Sequence edits to a three-helix minibinder against the helical arm of a serine--tRNA ligase

The site considered here, on a serine--tRNA ligase from unclassified Bacteroidota, poses a mixed chemical problem. It is a long, mostly helical surface on which greasy side chains, including one phenylalanine, alternate with acids and lysines. A binder has to cover the greasy patches without burying charges that lack partners, and its own charges have to suit those of the target. The enzyme joins serine to its tRNA, and the sequence used may be only one domain of it. Structures and outcomes alike were computed, not measured, so no effect on binding described here is an experimental finding.

Target sequence: MEQLVNSIITKSKKLVKDRQKLLEENEQLKVQIQDLKQGKSLNKIRIDELLEKQKIQQIAGVFGKEEKKTSLRKIDEVVREVDRCIALLNT

Starting binder, 65 residues: SMTPEEREEKREAALGIAAATILFSKHGSEASDRFVERVMREASKMSPEKQEIVREAFERVEKAL

In silico complex, binder last:
Amino acid sequence: MEQLVNSIITKSKKLVKDRQKLLEENEQLKVQIQDLKQGKSLNKIRIDELLEKQKIQQIAGVFGKEEKKTSLRKIDEVVREVDRCIALLNT
Amino acid sequence: SMTPEEREEKREAALGIAAATILFSKHGSEASDRFVERVMREASKMSPEKQEIVREAFERVEKAL
């Protein structure tokens, strides 16, 4: 009788301790998942910003590229390209 | 009234206009001043929706350059 009661008490205490440990581990994993999700969202925002900047710099490179012999042609090309862009906007 | 594809295409065209205008305006010549004035005049004729696309493009280019 006494040995059975003591065994139940010991096993019950272990179950409570094990449950508390698992709950703590579960909470730690939930925090880690949230941190990873936030990091993923921030990375997507940063990637989109870098892609936009790269696109703008490529466009600016078309208009700002310098060659000794082609300065006047470059001006004409810029005006023509802008006129094409204005026409596209007006469609 | 615009499809998402049309809006993105017009946004890219507006980025080109903004980049050319900002870069050209830095040279400070009579030709560049006339070009900038022409661009502003054409933009003023556009619908409010297109003017907003152009305005946003200028802001984006100024931030990126």
């Amino acid at each position: 009788m006494e040995q059975l009661v003591n065994s139940i008490i010991t096993k019950s205490k272990k179950l409570v301790k094990d449950r508390q440990k698992l709950l703590e581990e579960n909470e730690q994993l939930k925090v880690q998942i949230q941190d990873l999700k936030q990091g993923k969202s921030l990375n997507k925002i940063r990637i989109d910003e870098l892609l936009e900047k790269q696109k703008i710099q490529q466009i600016a490179g078309v208009f700002g590229k310098e060659e000794k012999k082609t300065s006047l042609r470059k001006i004409d090309e810029v005006v023509r390209e802008v006129d094409r862009c204005i026409a596209l906007l007006n469609t | 009234s615009m499809t998402p594809e049309e809006r993105e295409e017009k946004r890219e065209a507006a980025l080109g206009i903004a980049a050319a205008t900002i870069l050209f305006s830095k040279h400070g010549s009579e030709a560049s001043d006339r070009f900038v004035e022409r661009v502003m005049r054409e933009a003023s004729k556009m619908s409010p929706e297109k003017q907003e696309i152009v305005r946003e493009a200028f802001e984006r280019v100024e931030k990126a350059l």

On the target, the greasy part of the site comprises I56, I59, A60, F63, L72, I75, V78, V79, V82, C85, I86, L88 and L89. The acids D48, E49, E52, D76, E81 and D83 and the lysines K53 and K55 lie among them, with N90 and T91 at the far end. The binder folds as three helices, and the starting design could not be placed on the target with any confidence. It served as the first baseline, and each trial below was compared with the best design at that point.

Trial 1 made a single edit, E9R, near the start of the binder's first helix, and its predicted effect was neutral. The edit swapped a negative side chain for a longer, positive one. Neither the old residue nor the new one could be assigned a dependable position against the target, so the contacts offer no explanation. The baseline was unchanged.

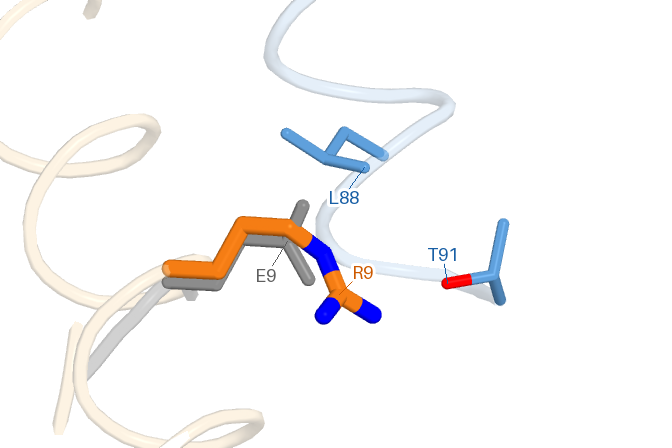
Close-up of E9R, with the old side chain in gray, the new one in orange and target residues L88 and T91 in blue. Here and below, any dashes link polar atoms that lie close in one sampled model; the text counts only contacts that most of the models share.

Trial 2 combined K10R and A13T, both in the binder's first helix, with V61P in its third, and the set was computed to be unfavorable. As before, the binder had no reliable placement either before or after, so no contact can be blamed. Proline generally fits poorly inside a helix, which makes V61P a possible contributor, but the three edits were not separated. The baseline stood.

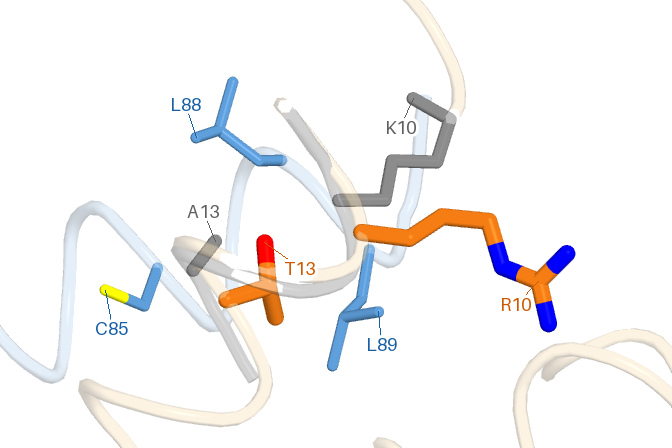
Close-up of A13T and K10R, with the old binder laid onto the new pose, beside target residues C85, L88 and L89.

Trial 3 combined G16T in the first helix with A31R and E42R in the second, and it was superior by the score, by a large margin. The binder now had a confident modelled position. T16 rested against the target's K55 and C85, R31 formed a salt bridge with D76, and R42 formed one with D83 while also lying against I86. The two new arginines probably helped because their positive charge suits these acids, whereas the former E42 carried the same charge as D83. How much each of the three edits contributed is unknown. All three were carried forward in the new baseline.

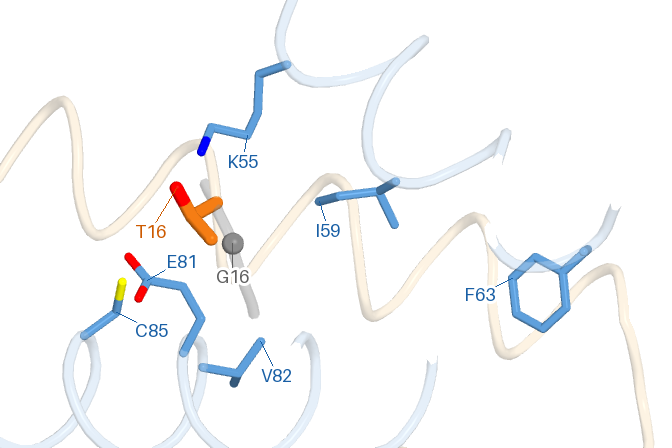
Close-up of G16T, with target residues K55, I59, F63, E81, V82 and C85.

Trial 4 tested R42M alone, in the binder's second helix, and the modelled interface deteriorated. M42 still lay against the target's I86, but the salt bridge to D83 was gone. Nearby contacts shifted too: R11 lost its salt bridge with D48, A20 lost I59, and L23 moved from I56 to F63. The likeliest reason is charge, since methionine can cover a greasy neighbor but cannot pair with an acid. R42 was retained in the baseline.

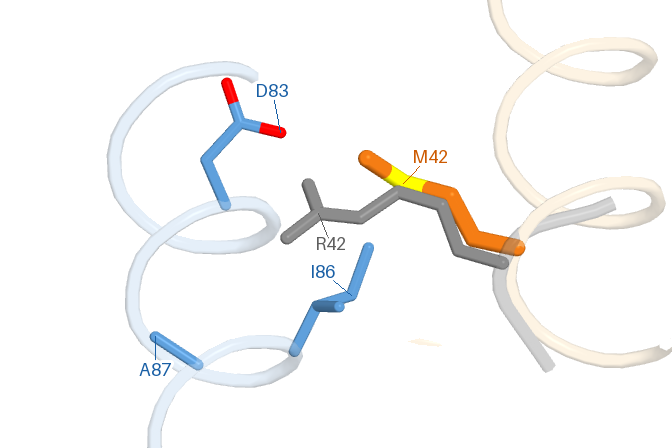
Close-up of R42M, with target residues D83, I86 and A87.

Trial 5 joined E8L and A13F in the first helix to R38V in the second, and the combination was predicted to be strongly deleterious. In the baseline, E8 paired with the target's K44 although it also sat near the like-charged D48, and R38 formed a salt bridge with D83. L8 and V38 made no lasting contact with the target. F13 did reach further than A13, touching L88 and L89 as well as C85. K10 and E12 also picked up polar contacts, while E9, R11 and A20 lost theirs. Losing charged partners may have outweighed the wider greasy contact, though the trial does not show which edit did the harm. The baseline did not change.

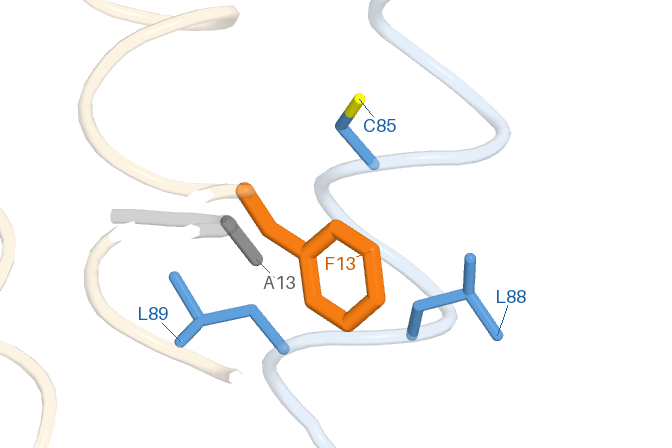
Close-up of A13F, with target residues C85, L88 and L89.

Trial 6 made one edit, A64L, near the end of the binder's third helix, and it was predicted to be beneficial. A64 had made only a marginal contact with the target's I56. L64 lay firmly against I56 and also against E49, E52 and K53. The gain came even though R11 lost its salt bridge with D48. A larger greasy side chain probably covered more of this surface, including the carbon-rich parts of the charged residues. Because the edit was made alone, the predicted improvement belongs to it. A64L joined the baseline.

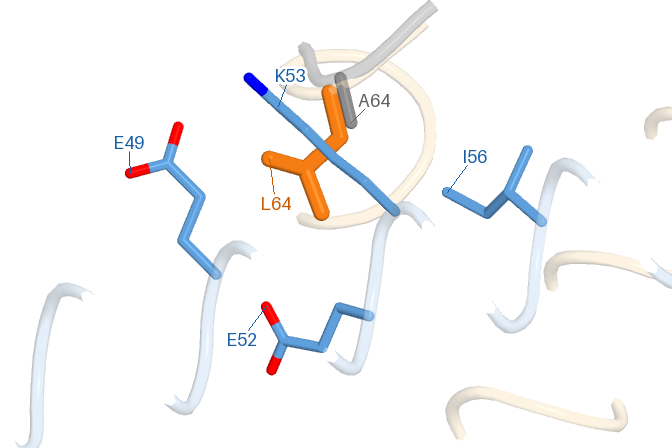
Close-up of A64L, with target residues E49, E52, K53 and I56.

Trial 7 brought together A20M and H27F in the first helix and V61F in the third, and the result was far inferior by the score. In the baseline, the three original residues touched the target's I59, F63 and I56 respectively. With the edits in place, the model no longer gave a dependable position for the binder. All three new side chains are bulkier, so crowding is a reasonable suspicion, but there are no trustworthy new contacts to confirm it or to single out one edit. The earlier design remained the baseline.

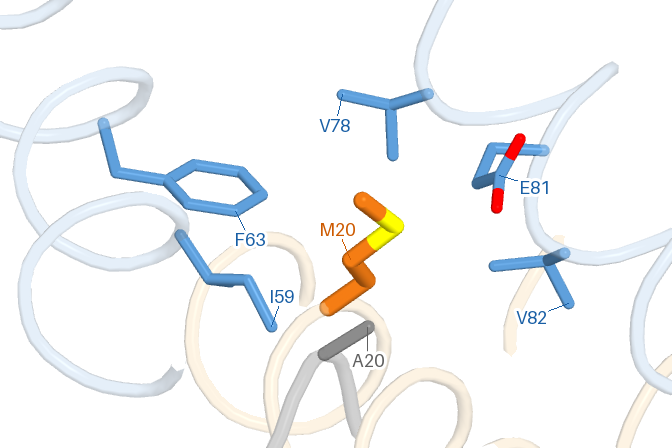
Close-up of A20M, with target residues I59, F63, V78, E81 and V82.

Trial 8 made I17L in the first helix, R42F in the second and K50N at the start of the third, and the modelled interface deteriorated severely. L17 kept the target's I86 but lost C85. F42 gained L89 and N90 beside I86, at the cost of the salt bridge with D83. K50 had hydrogen-bonded to the backbone of L89 and T91 and lain against L89, whereas the shorter N50 kept only the hydrogen bond to the L89 backbone. Some greasy contacts appeared elsewhere, and others, including F24 against V78, disappeared. The lost charge pairing at position 42 offers one plausible reason, but the edits were not separated. None was adopted.

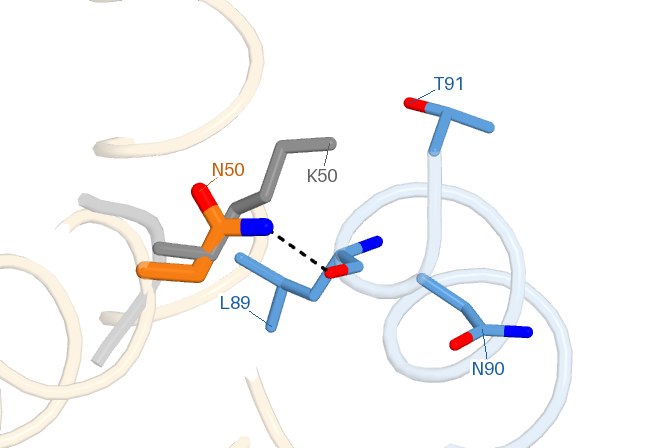
Close-up of K50N, with target residues L89, N90 and T91.

Trial 9 tested R60I alone, in the third helix, and the predicted effect was strongly negative. R60 had both lain against the target's E52 and formed a salt bridge with it, while I60 made no lasting contact. New hydrogen bonds from K10 to T91 and the backbone of L88, and from T16 to K55, did not make up for the change, and A20 lost I59. The simplest inference is that E52 was left without its positive partner. R60 stayed in the baseline.

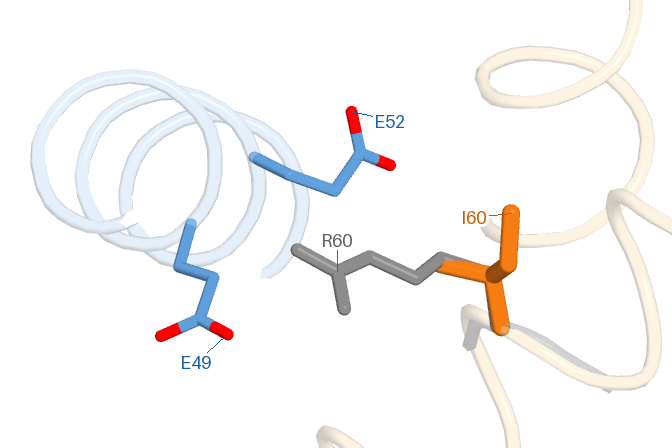
Close-up of R60I, with target residues E49 and E52.

Trial 10 combined E9D and H27S in the first helix with K50F in the third, and it was computed to be unfavorable. The shorter D9 and S27 made only slight contact with the target's L88 and F63, where E9 and H27 had sat closely. F50 still lay against L89 but lost both of K50's hydrogen bonds to the target backbone. K10 gained hydrogen bonds to the backbone of L88 and L89, without rescuing the score. Phenylalanine's greasy ring cannot replace lysine's polar contacts, which may be part of the reason. The baseline was kept.

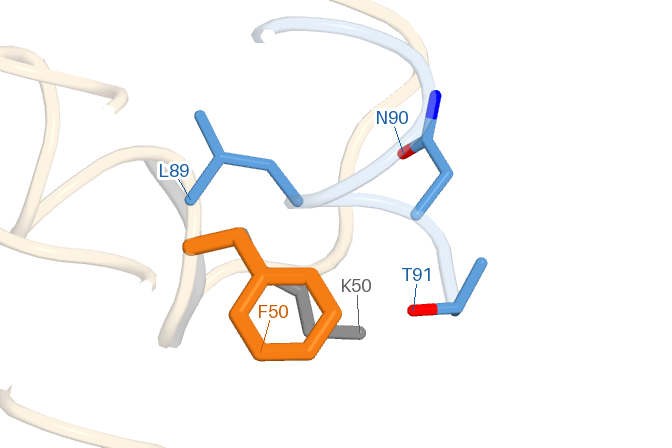
Close-up of K50F, with target residues L89, N90 and T91.

Trial 11 made a single edit, L15H, in the middle of the first helix, and it was predicted to be neutral. L15 had lain against the target's E52. H15 kept that neighbor, hydrogen-bonded to its backbone, and added contacts with K55 and I56. E8 gained a salt bridge with K44, and R11 gained one with D48 but came close to the like-charged K44. These extra contacts brought no predicted advantage, and nothing in them says why. Leucine stayed in the baseline.

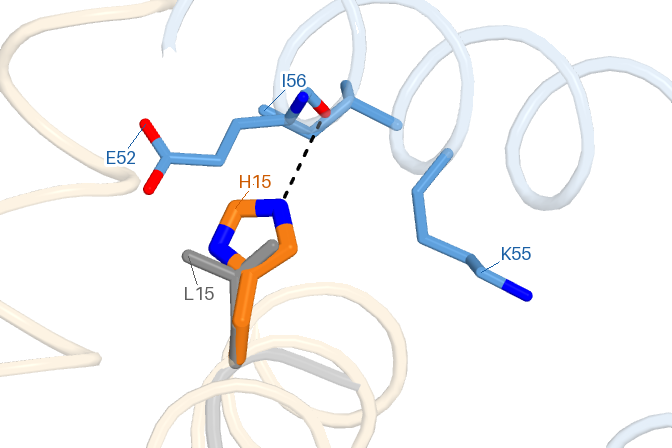
Close-up of L15H, with target residues E52, K55 and I56.

Trial 12 united F24M and H27Q in the first helix with L64Y in the third, and the set was far inferior by the score. M24 kept the target's F63 and I75 but lost V78 and V79. Q27 still reached F63. Y64 gained a hydrogen bond to E52 and held K53 and I56, yet lost E49. The narrower reach of M24 is one possible reason, but this trial alone cannot separate it from the other two edits. The baseline stood.

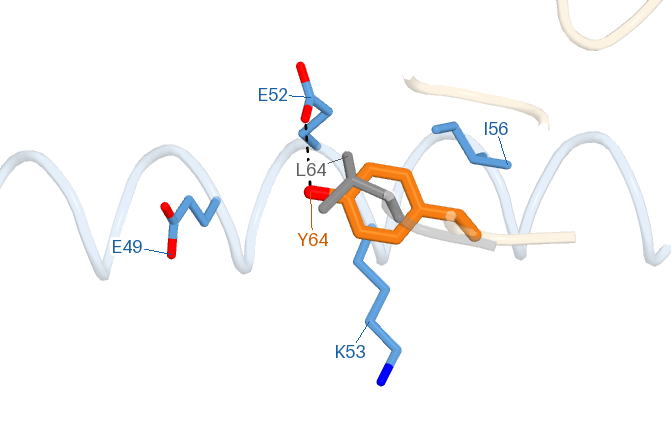
Close-up of L64Y, with target residues E49, E52, K53 and I56.

Trial 13 placed A13L and A14L in the first helix and R31H in the second, and the combination was predicted to be strongly deleterious. In the baseline, A13 touched the target's C85, A14 had no lasting contact with the target, and R31 formed a salt bridge with D76. The edited binder had no dependable position, so its new contacts cannot be read. The added bulk of two leucines may have disturbed the fit, though that remains a guess. No edit was carried forward.

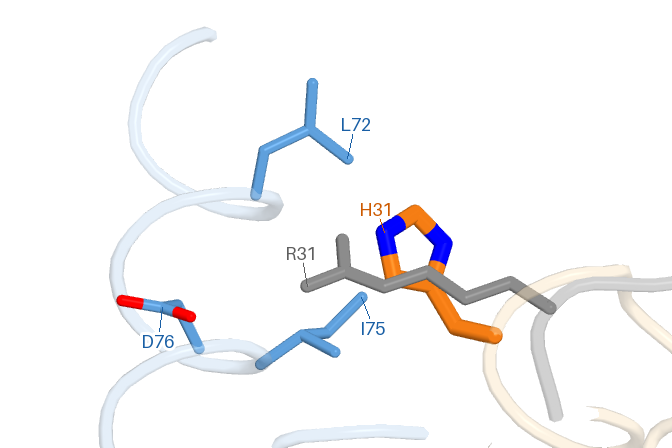
Close-up of R31H, with target residues L72, I75 and D76.

Trial 14 made K10D and A19P in the first helix and R38G in the second, and its predicted effect was strongly negative. D10 still lay against the target's L89 but lost the hydrogen bond to the backbone of T91. P19 touched I56 and I59 more firmly than A19 had. G38, which has no side chain to offer, lost the salt bridge with D83. Several neighbors in the first helix also changed partners. Loss of positive charge at positions 10 and 38 may have contributed, but no single edit can be held responsible. The baseline was unchanged.

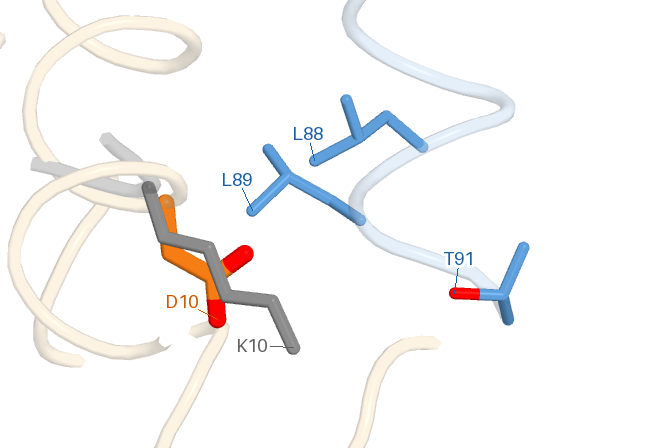
Close-up of K10D, with target residues L88, L89 and T91.

Trial 15 tested F24M alone, and the modelled interface deteriorated. As in trial 12, M24 held the target's F63 and I75 but gave up V78 and V79. T16 lost E81, A20 lost I59, and L23 exchanged I56 for F63, while K10 gained hydrogen bonds to T91 and the backbone of L88. The likely reason is that methionine lacks the broad aromatic ring that had covered this greasy pocket. This trial isolates the cost of the edit, which was smaller than that of the trial 12 set. F24 was retained.

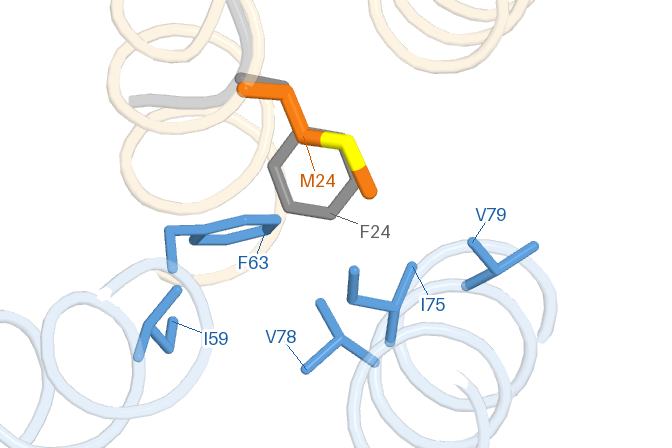
Close-up of F24M, with target residues I59, F63, I75, V78 and V79.

Trial 16 put F24M together with V39L, in the second helix, and M46Y, in the loop that follows it, and the set was far inferior by the score. M24 now held only the target's F63. L39 still touched I86, and Y46 still touched L89, just as the original residues had. The decline was steeper than for F24M alone, yet the preserved contacts at positions 39 and 46 do not explain the difference. The baseline remained in place.

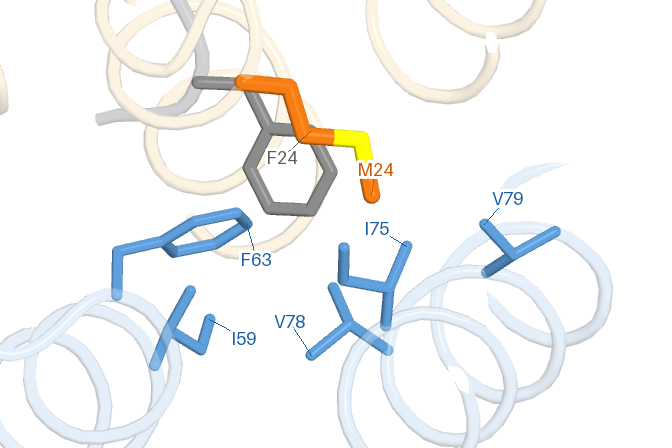
Close-up of F24M as made in trial 16, with target residues I59, F63, I75, V78 and V79.

Trial 17 combined F35I and R38D in the second helix with I53R in the third, and it was computed to be strongly unfavorable. F35 had lain against the target's V79 and V82, R38 had paired with D83, and I53 had made only a glancing contact with L89. None of these could be traced afterwards, because the binder lost its dependable position. R38D would set an acid where a base had faced D83, and such a charge reversal is a plausible cause, though not an isolated one. The baseline stood.

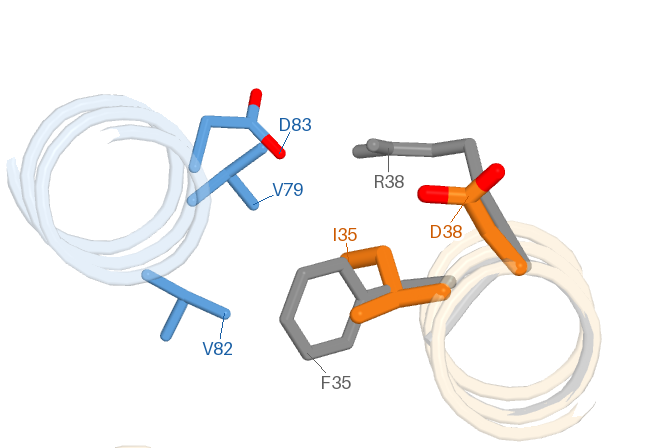
Close-up of F35I and R38D, with the variant laid onto the earlier design's pose, beside target residues V79, V82 and D83.

Trial 18 brought together E9K and A19I in the first helix and R31N in the second, and the predicted effect was neutral. K9 made only slight contact with the target's L88. I19 lay against K55, I56 and I59, where A19 had made marginal contact with the last two. N31 lost the salt bridge with D76. L65 gained I56, while A20, R60 and V61 each lost a contact. The larger greasy side chain at position 19 may have offset losses elsewhere, but the trial cannot show such a balance directly. The baseline was kept.

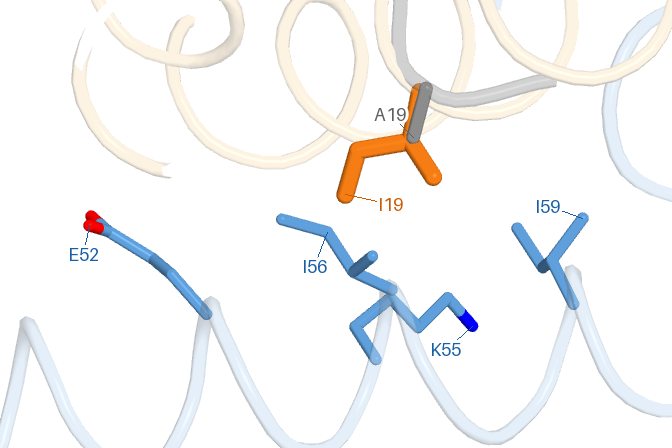
Close-up of A19I, with target residues E52, K55, I56 and I59.

Trial 19 made E9F and T16H in the first helix and R42K in the second, and the set was predicted to be strongly deleterious. F9 still lay against the target's L88, and K42 preserved both the salt bridge with D83 and the contact with I86. H16 kept C85 but exchanged E81 for K55. L23 moved from I56 to F63, L65 gained I56, and K50 lost its hydrogen bond to the backbone of T91. These modest shifts do not fully account for so large a drop, and the edits were not separated. The baseline was not replaced.

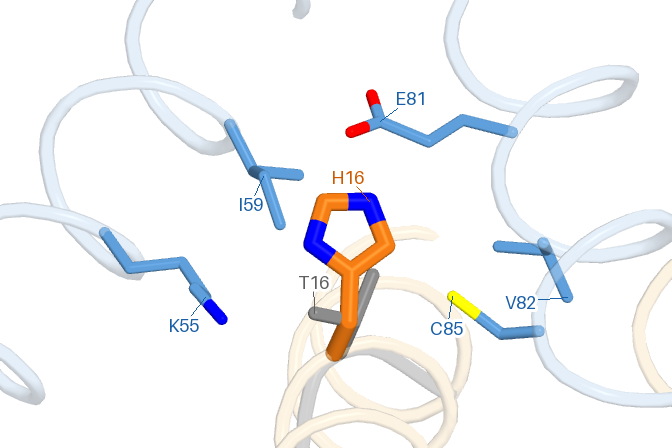
Close-up of T16H, with target residues K55, I59, E81, V82 and C85.

The best design by the score was therefore the one carrying G16T, A31R, E42R and A64L, predicted to be far superior to the starting binder and placed confidently on the target.

Final binder: SMTPEEREEKREAALTIAAATILFSKHGSERSDRFVERVMRRASKMSPEKQEIVREAFERVEKLL

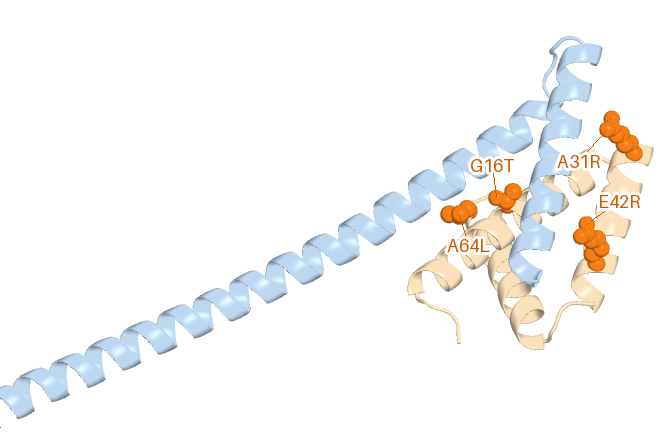
The whole final complex, with the target in pale blue, the binder in pale orange and the side chains that differ from the start shown as orange spheres.

Taken together, the predictions favor a binder that matches this target's greasy strip with greasy side chains and its acids with arginines. The firmest lessons come from edits made alone. Position 24 favors phenylalanine, which spans the target's F63, I75, V78 and V79; methionine covered less and scored worse. Position 64 favors leucine over alanine beside E49, E52, K53 and I56. Position 60 favors arginine to pair with E52, and position 42 favors arginine to pair with D83 while covering I86. Lysine at 42 kept those contacts, but was tried only within a losing set.

Other preferences are less certain. Arginine at 38, also paired with D83, is worth keeping, since every set that replaced it scored far worse, though always alongside other edits. The same caution applies to lysine at 50, which reaches the backbone of L89 and T91, to lysine at 10, and to phenylalanine at 35 against V79 and V82. Small residues at 13 and 20 fit the modelled interface, and the sets that enlarged them did poorly. Arginine at 31 can pair with D76, but a set without it scored about the same, so it may be dispensable. Position 15 accepted either leucine or histidine. The predictions advise against removing the positive charge that faces D83 or E52, against trimming the aromatic side chain at 24, and against assuming that extra contacts alone will improve a design.